The target is an RNA polymerase sigma factor from Streptomyces.

Target sequence: MTVGPPGVGTRDGDREESDARVIERSRDEPELFAVLYDRYADTVHRYAARRLGPEAAEDLMAETFVTAFQRRHTYDLERADARPWLFGIATNLVGRHRRAEARRFRALARLPAPVEHEEAVADRAVV

Starting nanobody, numbered sequentially along the chain: DVQLQASGGGSVQAGGSLRLSCVASQNISRFFILGWYRQVPGSQRERVALIVVDAAEYAGSVEGRFTISRDNAKNSIYLQMNNLKPEDSAVYYCRAINKDSYWGQGTQVTVSS

Every structure and outcome here is a computed prediction, and none rests on a measurement.

## Design 1: F32W/N98Q

Binder F32, in CDR1, sits against target F33, A34, Y37 and F65, while N98 in CDR3 only grazes target A34. On a quick pass, the pair seems to hurt predicted binding badly, and no reliable pose emerges. Tryptophan may be too large for this aromatic patch, though the two substitutions are not tested separately.

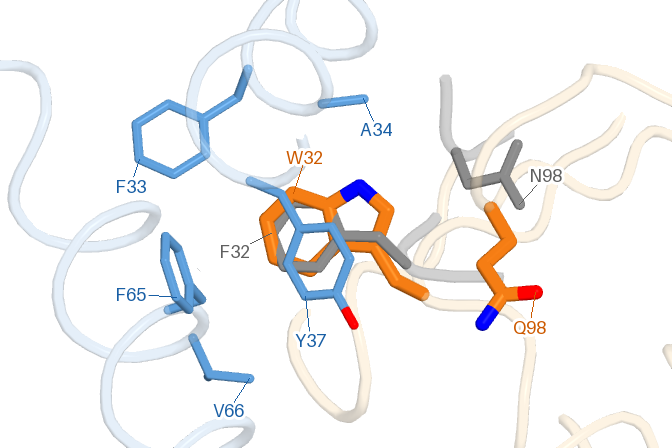
F32W/N98Q, with old side chains in gray, new ones in orange, and target F33, A34, Y37, F65 and V66 in blue. In every panel, a dashed line is a polar contact in that particular model; the text follows the consensus of the predictions, so the two can differ.

## Design 2: D54N

Binder D54, in CDR2, makes marginal contact with target V66. Evaluated computationally, D54N neither helps nor hurts binding appreciably. Asparagine brushes V66 just as lightly, suggesting that the charge matters little here. The starting sequence remains the working design.

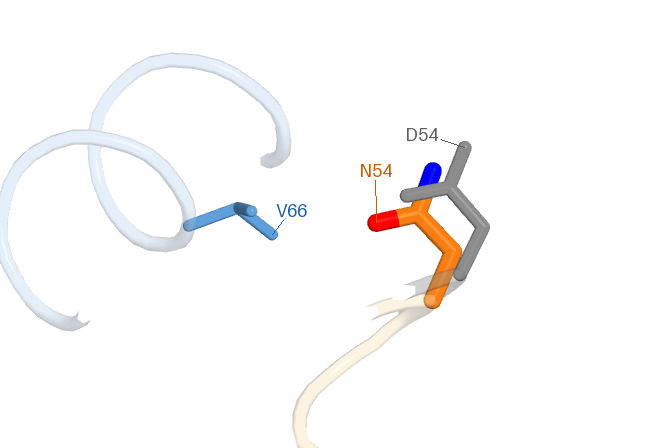
D54N beside target V66.

## Design 3: E57L

Binder E57, in CDR2, lies against target F69 and forms a salt bridge with target R72. The predicted binding verdict is much worse, with no dependable placement of the binder. Leucine offers hydrophobic surface but cannot pair with arginine, which probably explains the loss.

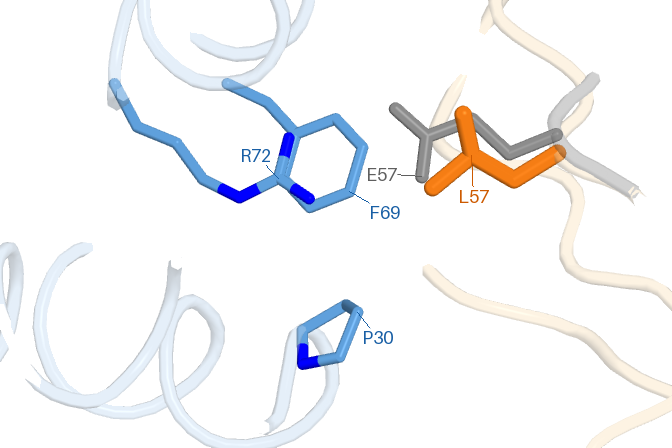
E57L overlaid on the working design's pose, with target P30, F69 and R72.

## Design 4: L34G

Binder L34, in CDR1, has no consistent contact with the target. Modelled binding under L34G is severely impaired, and the pose becomes uncertain. Interface contacts do not explain this. Glycine may remove internal support for the loop carrying binder residues 32 and 33.

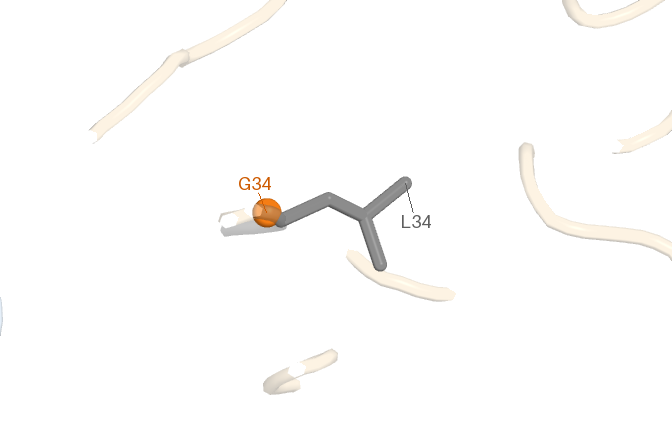
L34G, with no target residue near enough to be drawn.

## Design 5: F32Y/A55I

Binder F32 rests on target F33, A34, Y37 and F65, and A55 in CDR2 only just reaches target V66 and Q70. At a first look, the pair seems to help predicted binding.

Y32 keeps the ring's contacts and adds a hydrogen bond to the backbone of target F65, while I55 packs against V66 and Q70. The hydroxyl plausibly anchors the ring, and isoleucine may fill space that alanine leaves open, but their shares of the gain are unknown. Both substitutions enter the working design.

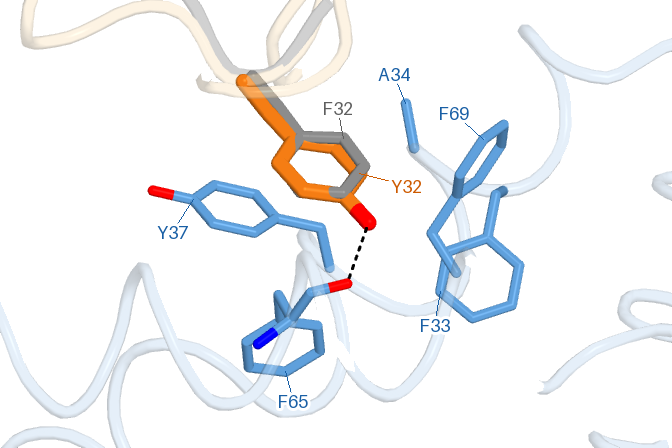
F32Y among target F33, A34, Y37, F65 and F69.

## Design 6: E57Y

Binder E57 still contacts target F69 and pairs with R72. In the computed evaluation, E57Y hurts binding greatly and leaves no convincing pose. Tyrosine is polar but uncharged, so it likely cannot replace the salt bridge, and its ring may crowd the site.

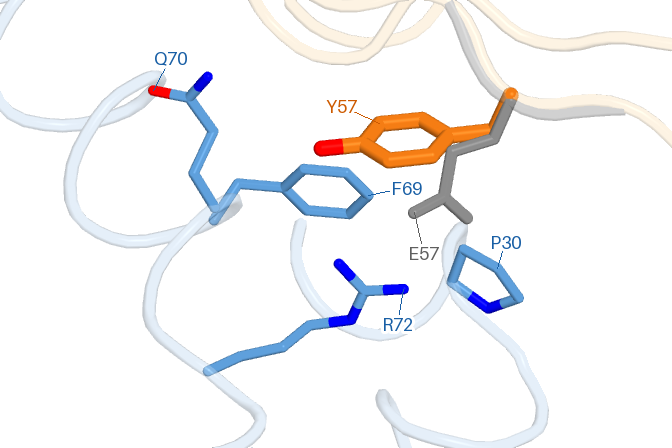
E57Y superimposed on the working design's pose, near target P30, F69, Q70 and R72.

## Design 7: Y32F/V52I

Binder Y32 occupies the aromatic patch and hydrogen-bonds to the backbone of target F65, while V52 in CDR2 leans on target F69. The verdict on predicted binding is far worse. F32 retains the packing without the hydrogen bond, and I52 still meets F69. From this pair alone, either the missing hydroxyl or the added bulk could be responsible.

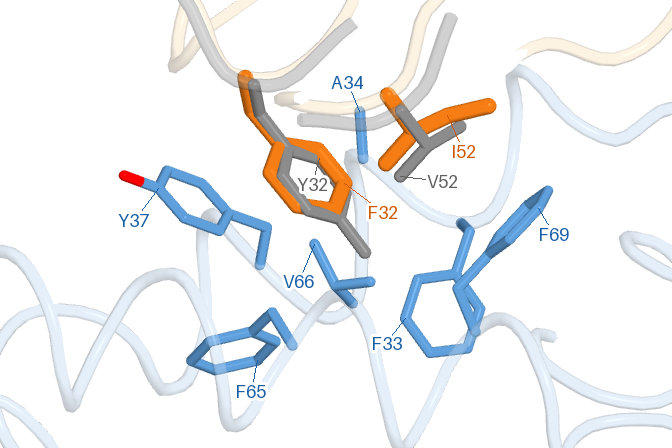
Y32F/V52I with target F33, A34, Y37, F65, V66 and F69.

## Design 8: V52I

Binder V52, against target F69, now changes alone. Predicted binding under V52I is strongly impaired. I52 keeps the same partner, so the contacts offer no explanation, although a tight space may not accept the extra carbon. Because V52I is enough for a large loss, design 7 cannot establish what the Y32 hydroxyl is worth.

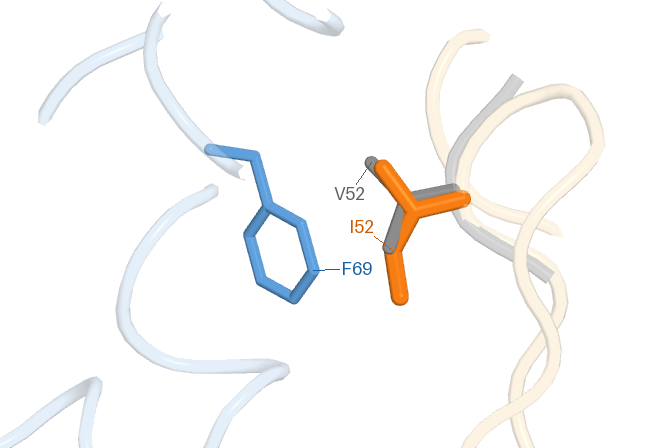
V52I next to target F69.

## Design 9: L50Y

Binder L50, in CDR2, nestles against target P30 and E31. A quick pass suggests that L50Y hurts modelled binding heavily, and the complex has no trustworthy arrangement. Leucine's size and nonpolar surface probably suit the proline ring in a way that the larger, stiffer tyrosine cannot.

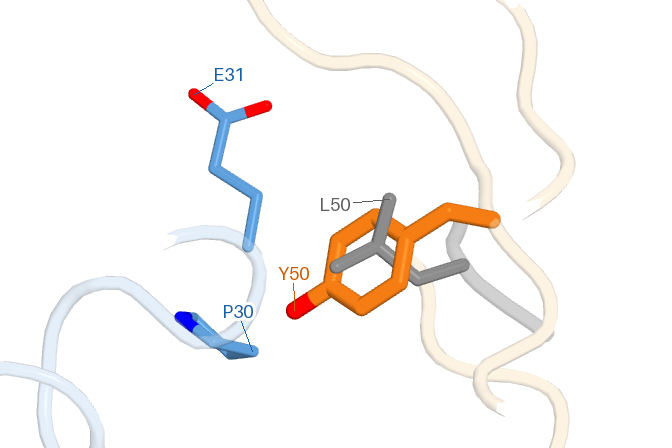
L50Y beside target P30 and E31.

## Design 10: L50N

The same binder leucine, over target P30 and E31, becomes asparagine. On evaluation, this is predicted to hurt binding sharply, with no well-defined pose. Asparagine branches much as leucine does but is polar, so hydrophobic contact appears to matter here.

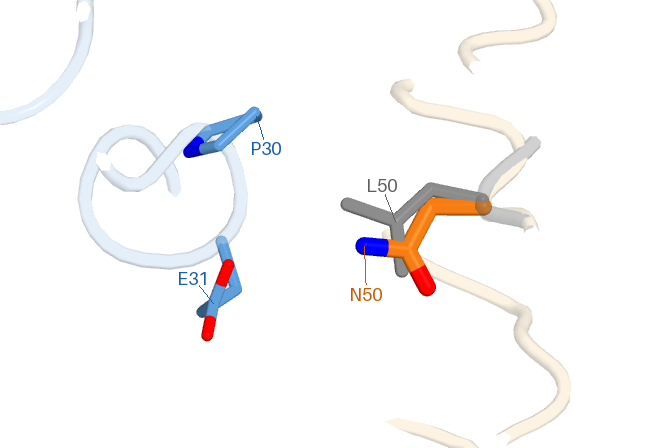
L50N placed on the working design's pose, with target P30 and E31.

## Design 11: D54M/I97M

In the working design, binder D54 skims target V66, and I97 in CDR3 lightly touches target E31 and A34. The computed binding verdict is much worse.

M54 now packs against V66, while M97 stays at the fringe of E31 and A34. Elsewhere, binder Y32 loses its packing on target F33 and its hydrogen bond to the F65 backbone. The new contact may come at the price of shifting CDR1, though neither substitution can be singled out.

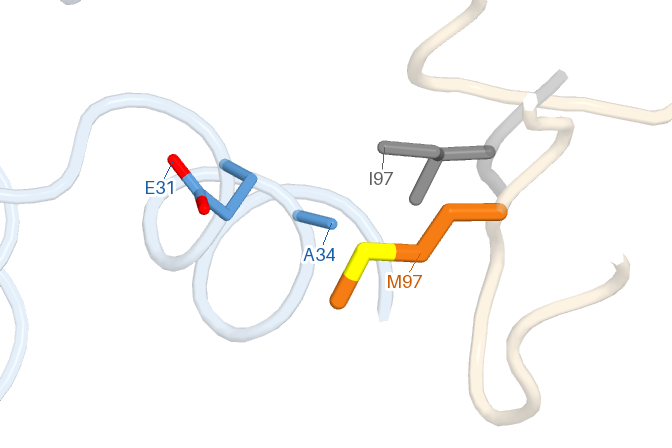
I97M near target E31 and A34.

## Design 12: L50F

Phenylalanine replaces binder L50, the neighbor of target P30 and E31. Binding under L50F is expected to be greatly impaired, and no reliable pose is found. Together with the tyrosine and asparagine results, this suggests that the site needs leucine's aliphatic shape as well as its hydrophobicity.

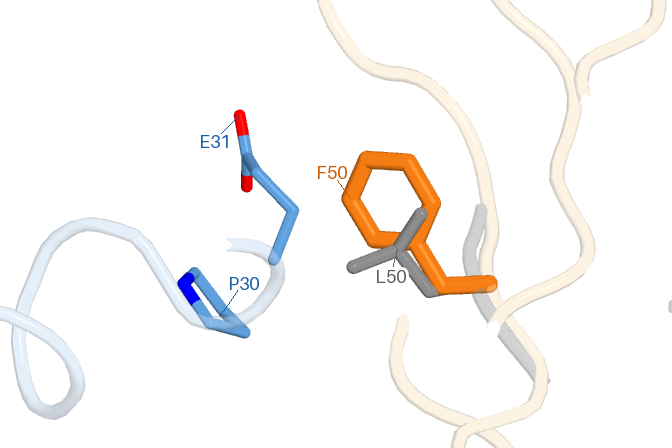
L50F overlaid on the working design's pose, beside target P30 and E31.

## Design 13: E57M

Methionine replaces binder E57, the partner of target F69 and R72. On a brief look, E57M seems to hurt predicted binding severely, leaving the binder's position unresolved. Methionine is flexible and close to glutamate in length, which strengthens the inference that the negative charge is what counts.

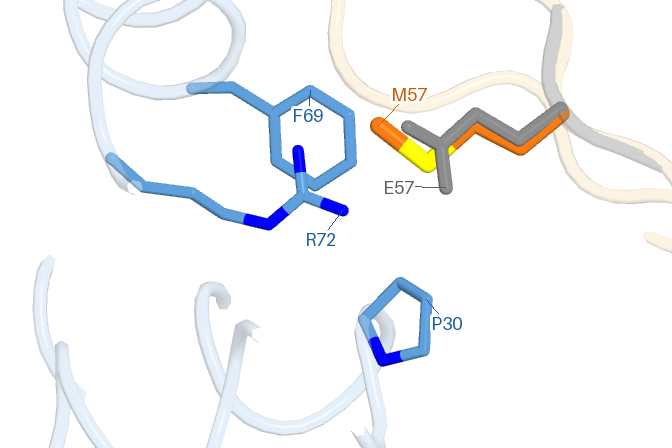
E57M set on the working design's pose, with target P30, F69 and R72.

## Design 14: I55G/E57L

Binder I55 covers target V66 and Q70, and E57 engages target F69 and R72. The pair is evaluated as hurting predicted binding by a wide margin, with no credible pose. E57L alone is already very damaging in the starting sequence, so any added cost of removing the I55 side chain is unknown.

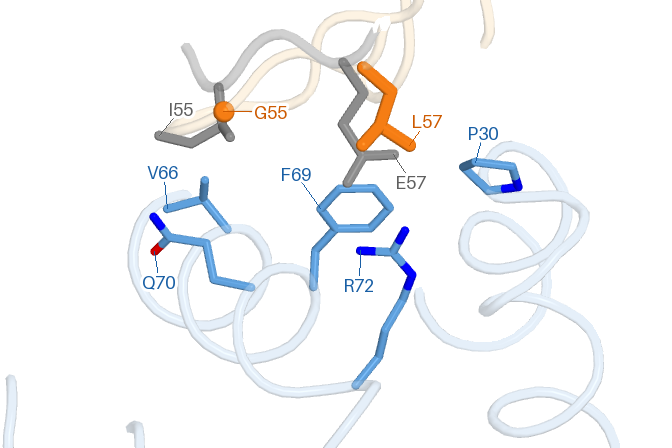
I55G/E57L superimposed on the working design's pose, with target P30, V66, F69, Q70 and R72.

## Design 15: I33M

Binder I33, in CDR1, rests against target E31 and A34. The verdict for I33M is improved predicted binding.

M33 gives up A34, keeps E31, and reaches target P30, F33 and F69. Around target E31, binder R47 adds packing, and the binder Y37 hydrogen bond and R95 salt bridge, both seen in the starting complex, return. The longer, unbranched side chain probably threads between the target's hydrophobic residues and lets the polar groups settle around E31. I33M joins the working design.

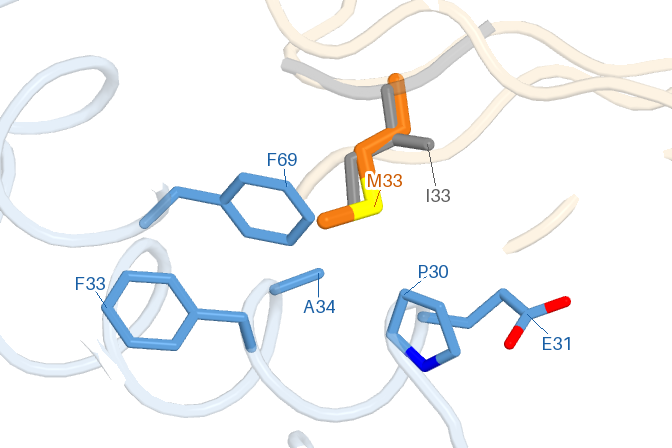
I33M among target P30, E31, F33, A34 and F69.

## Design 16: V52K/E57Q

Binder V52 and E57 both touch target F69, and E57 also pairs with target R72. Modelled binding under V52K/E57Q is heavily impaired, and no pose can be assigned with confidence. Glutamine removes the negative charge, while lysine brings length and positive charge to a hydrophobic contact. Either could account for the loss, and neither is kept.

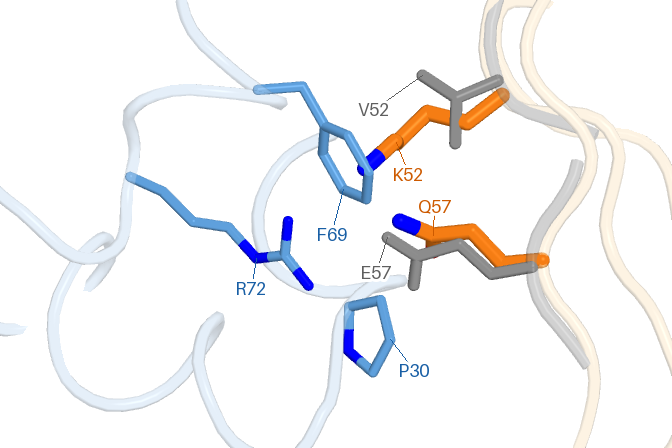
V52K/E57Q laid over the working design's pose, with target P30, F69 and R72.

## What the target wants from a binder

The best design overall is design 15, which carries F32Y/I33M/A55I and is predicted to bind far better than the start, with a confidently modelled interface.

Final sequence: DVQLQASGGGSVQAGGSLRLSCVASQNISRFYMLGWYRQVPGSQRERVALIVVDIAEYAGSVEGRFTISRDNAKNSIYLQMNNLKPEDSAVYYCRAINKDSYWGQGTQVTVSS

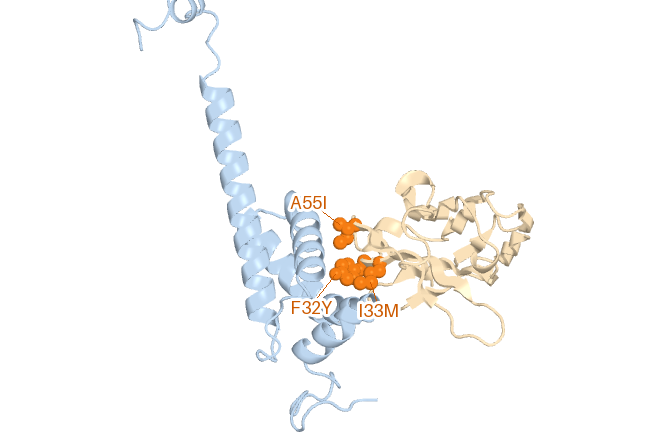
The whole final complex, with the target in pale blue, the binder in pale orange, and the F32Y/I33M/A55I side chains as orange spheres.

The predictions favor closely fitted hydrophobic side chains across the target's helices. In CDR1, that means tyrosine at 32, packing on target F33, A34, Y37 and F65 with a backbone hydrogen bond, and flexible methionine at 33, the only gain traced to a single substitution. In CDR2, it means aliphatic residues: L50 on target P30, V52 on F69, V53 on V66, and I55 across V66, F69 and Q70.

They also favor partners for the target's charges, notably glutamate at binder 57 for target R72. Target E31 is held by binder framework residues Y37 and R47 and by R95 and I97 in CDR3, while binder K99 lies against target D38. The roles of these five, and of V53, rest on modelled contacts, since none is varied alone.

The predictions argue against uncharged residues at binder 57, aromatics or asparagine at 50, even slightly more bulk at 52, and glycine at 34. F32W/N98Q and D54M/I97M are disfavored as pairs. Position 54 tolerates asparagine, but any added packing there should be checked for its effect on the contacts of binder Y32.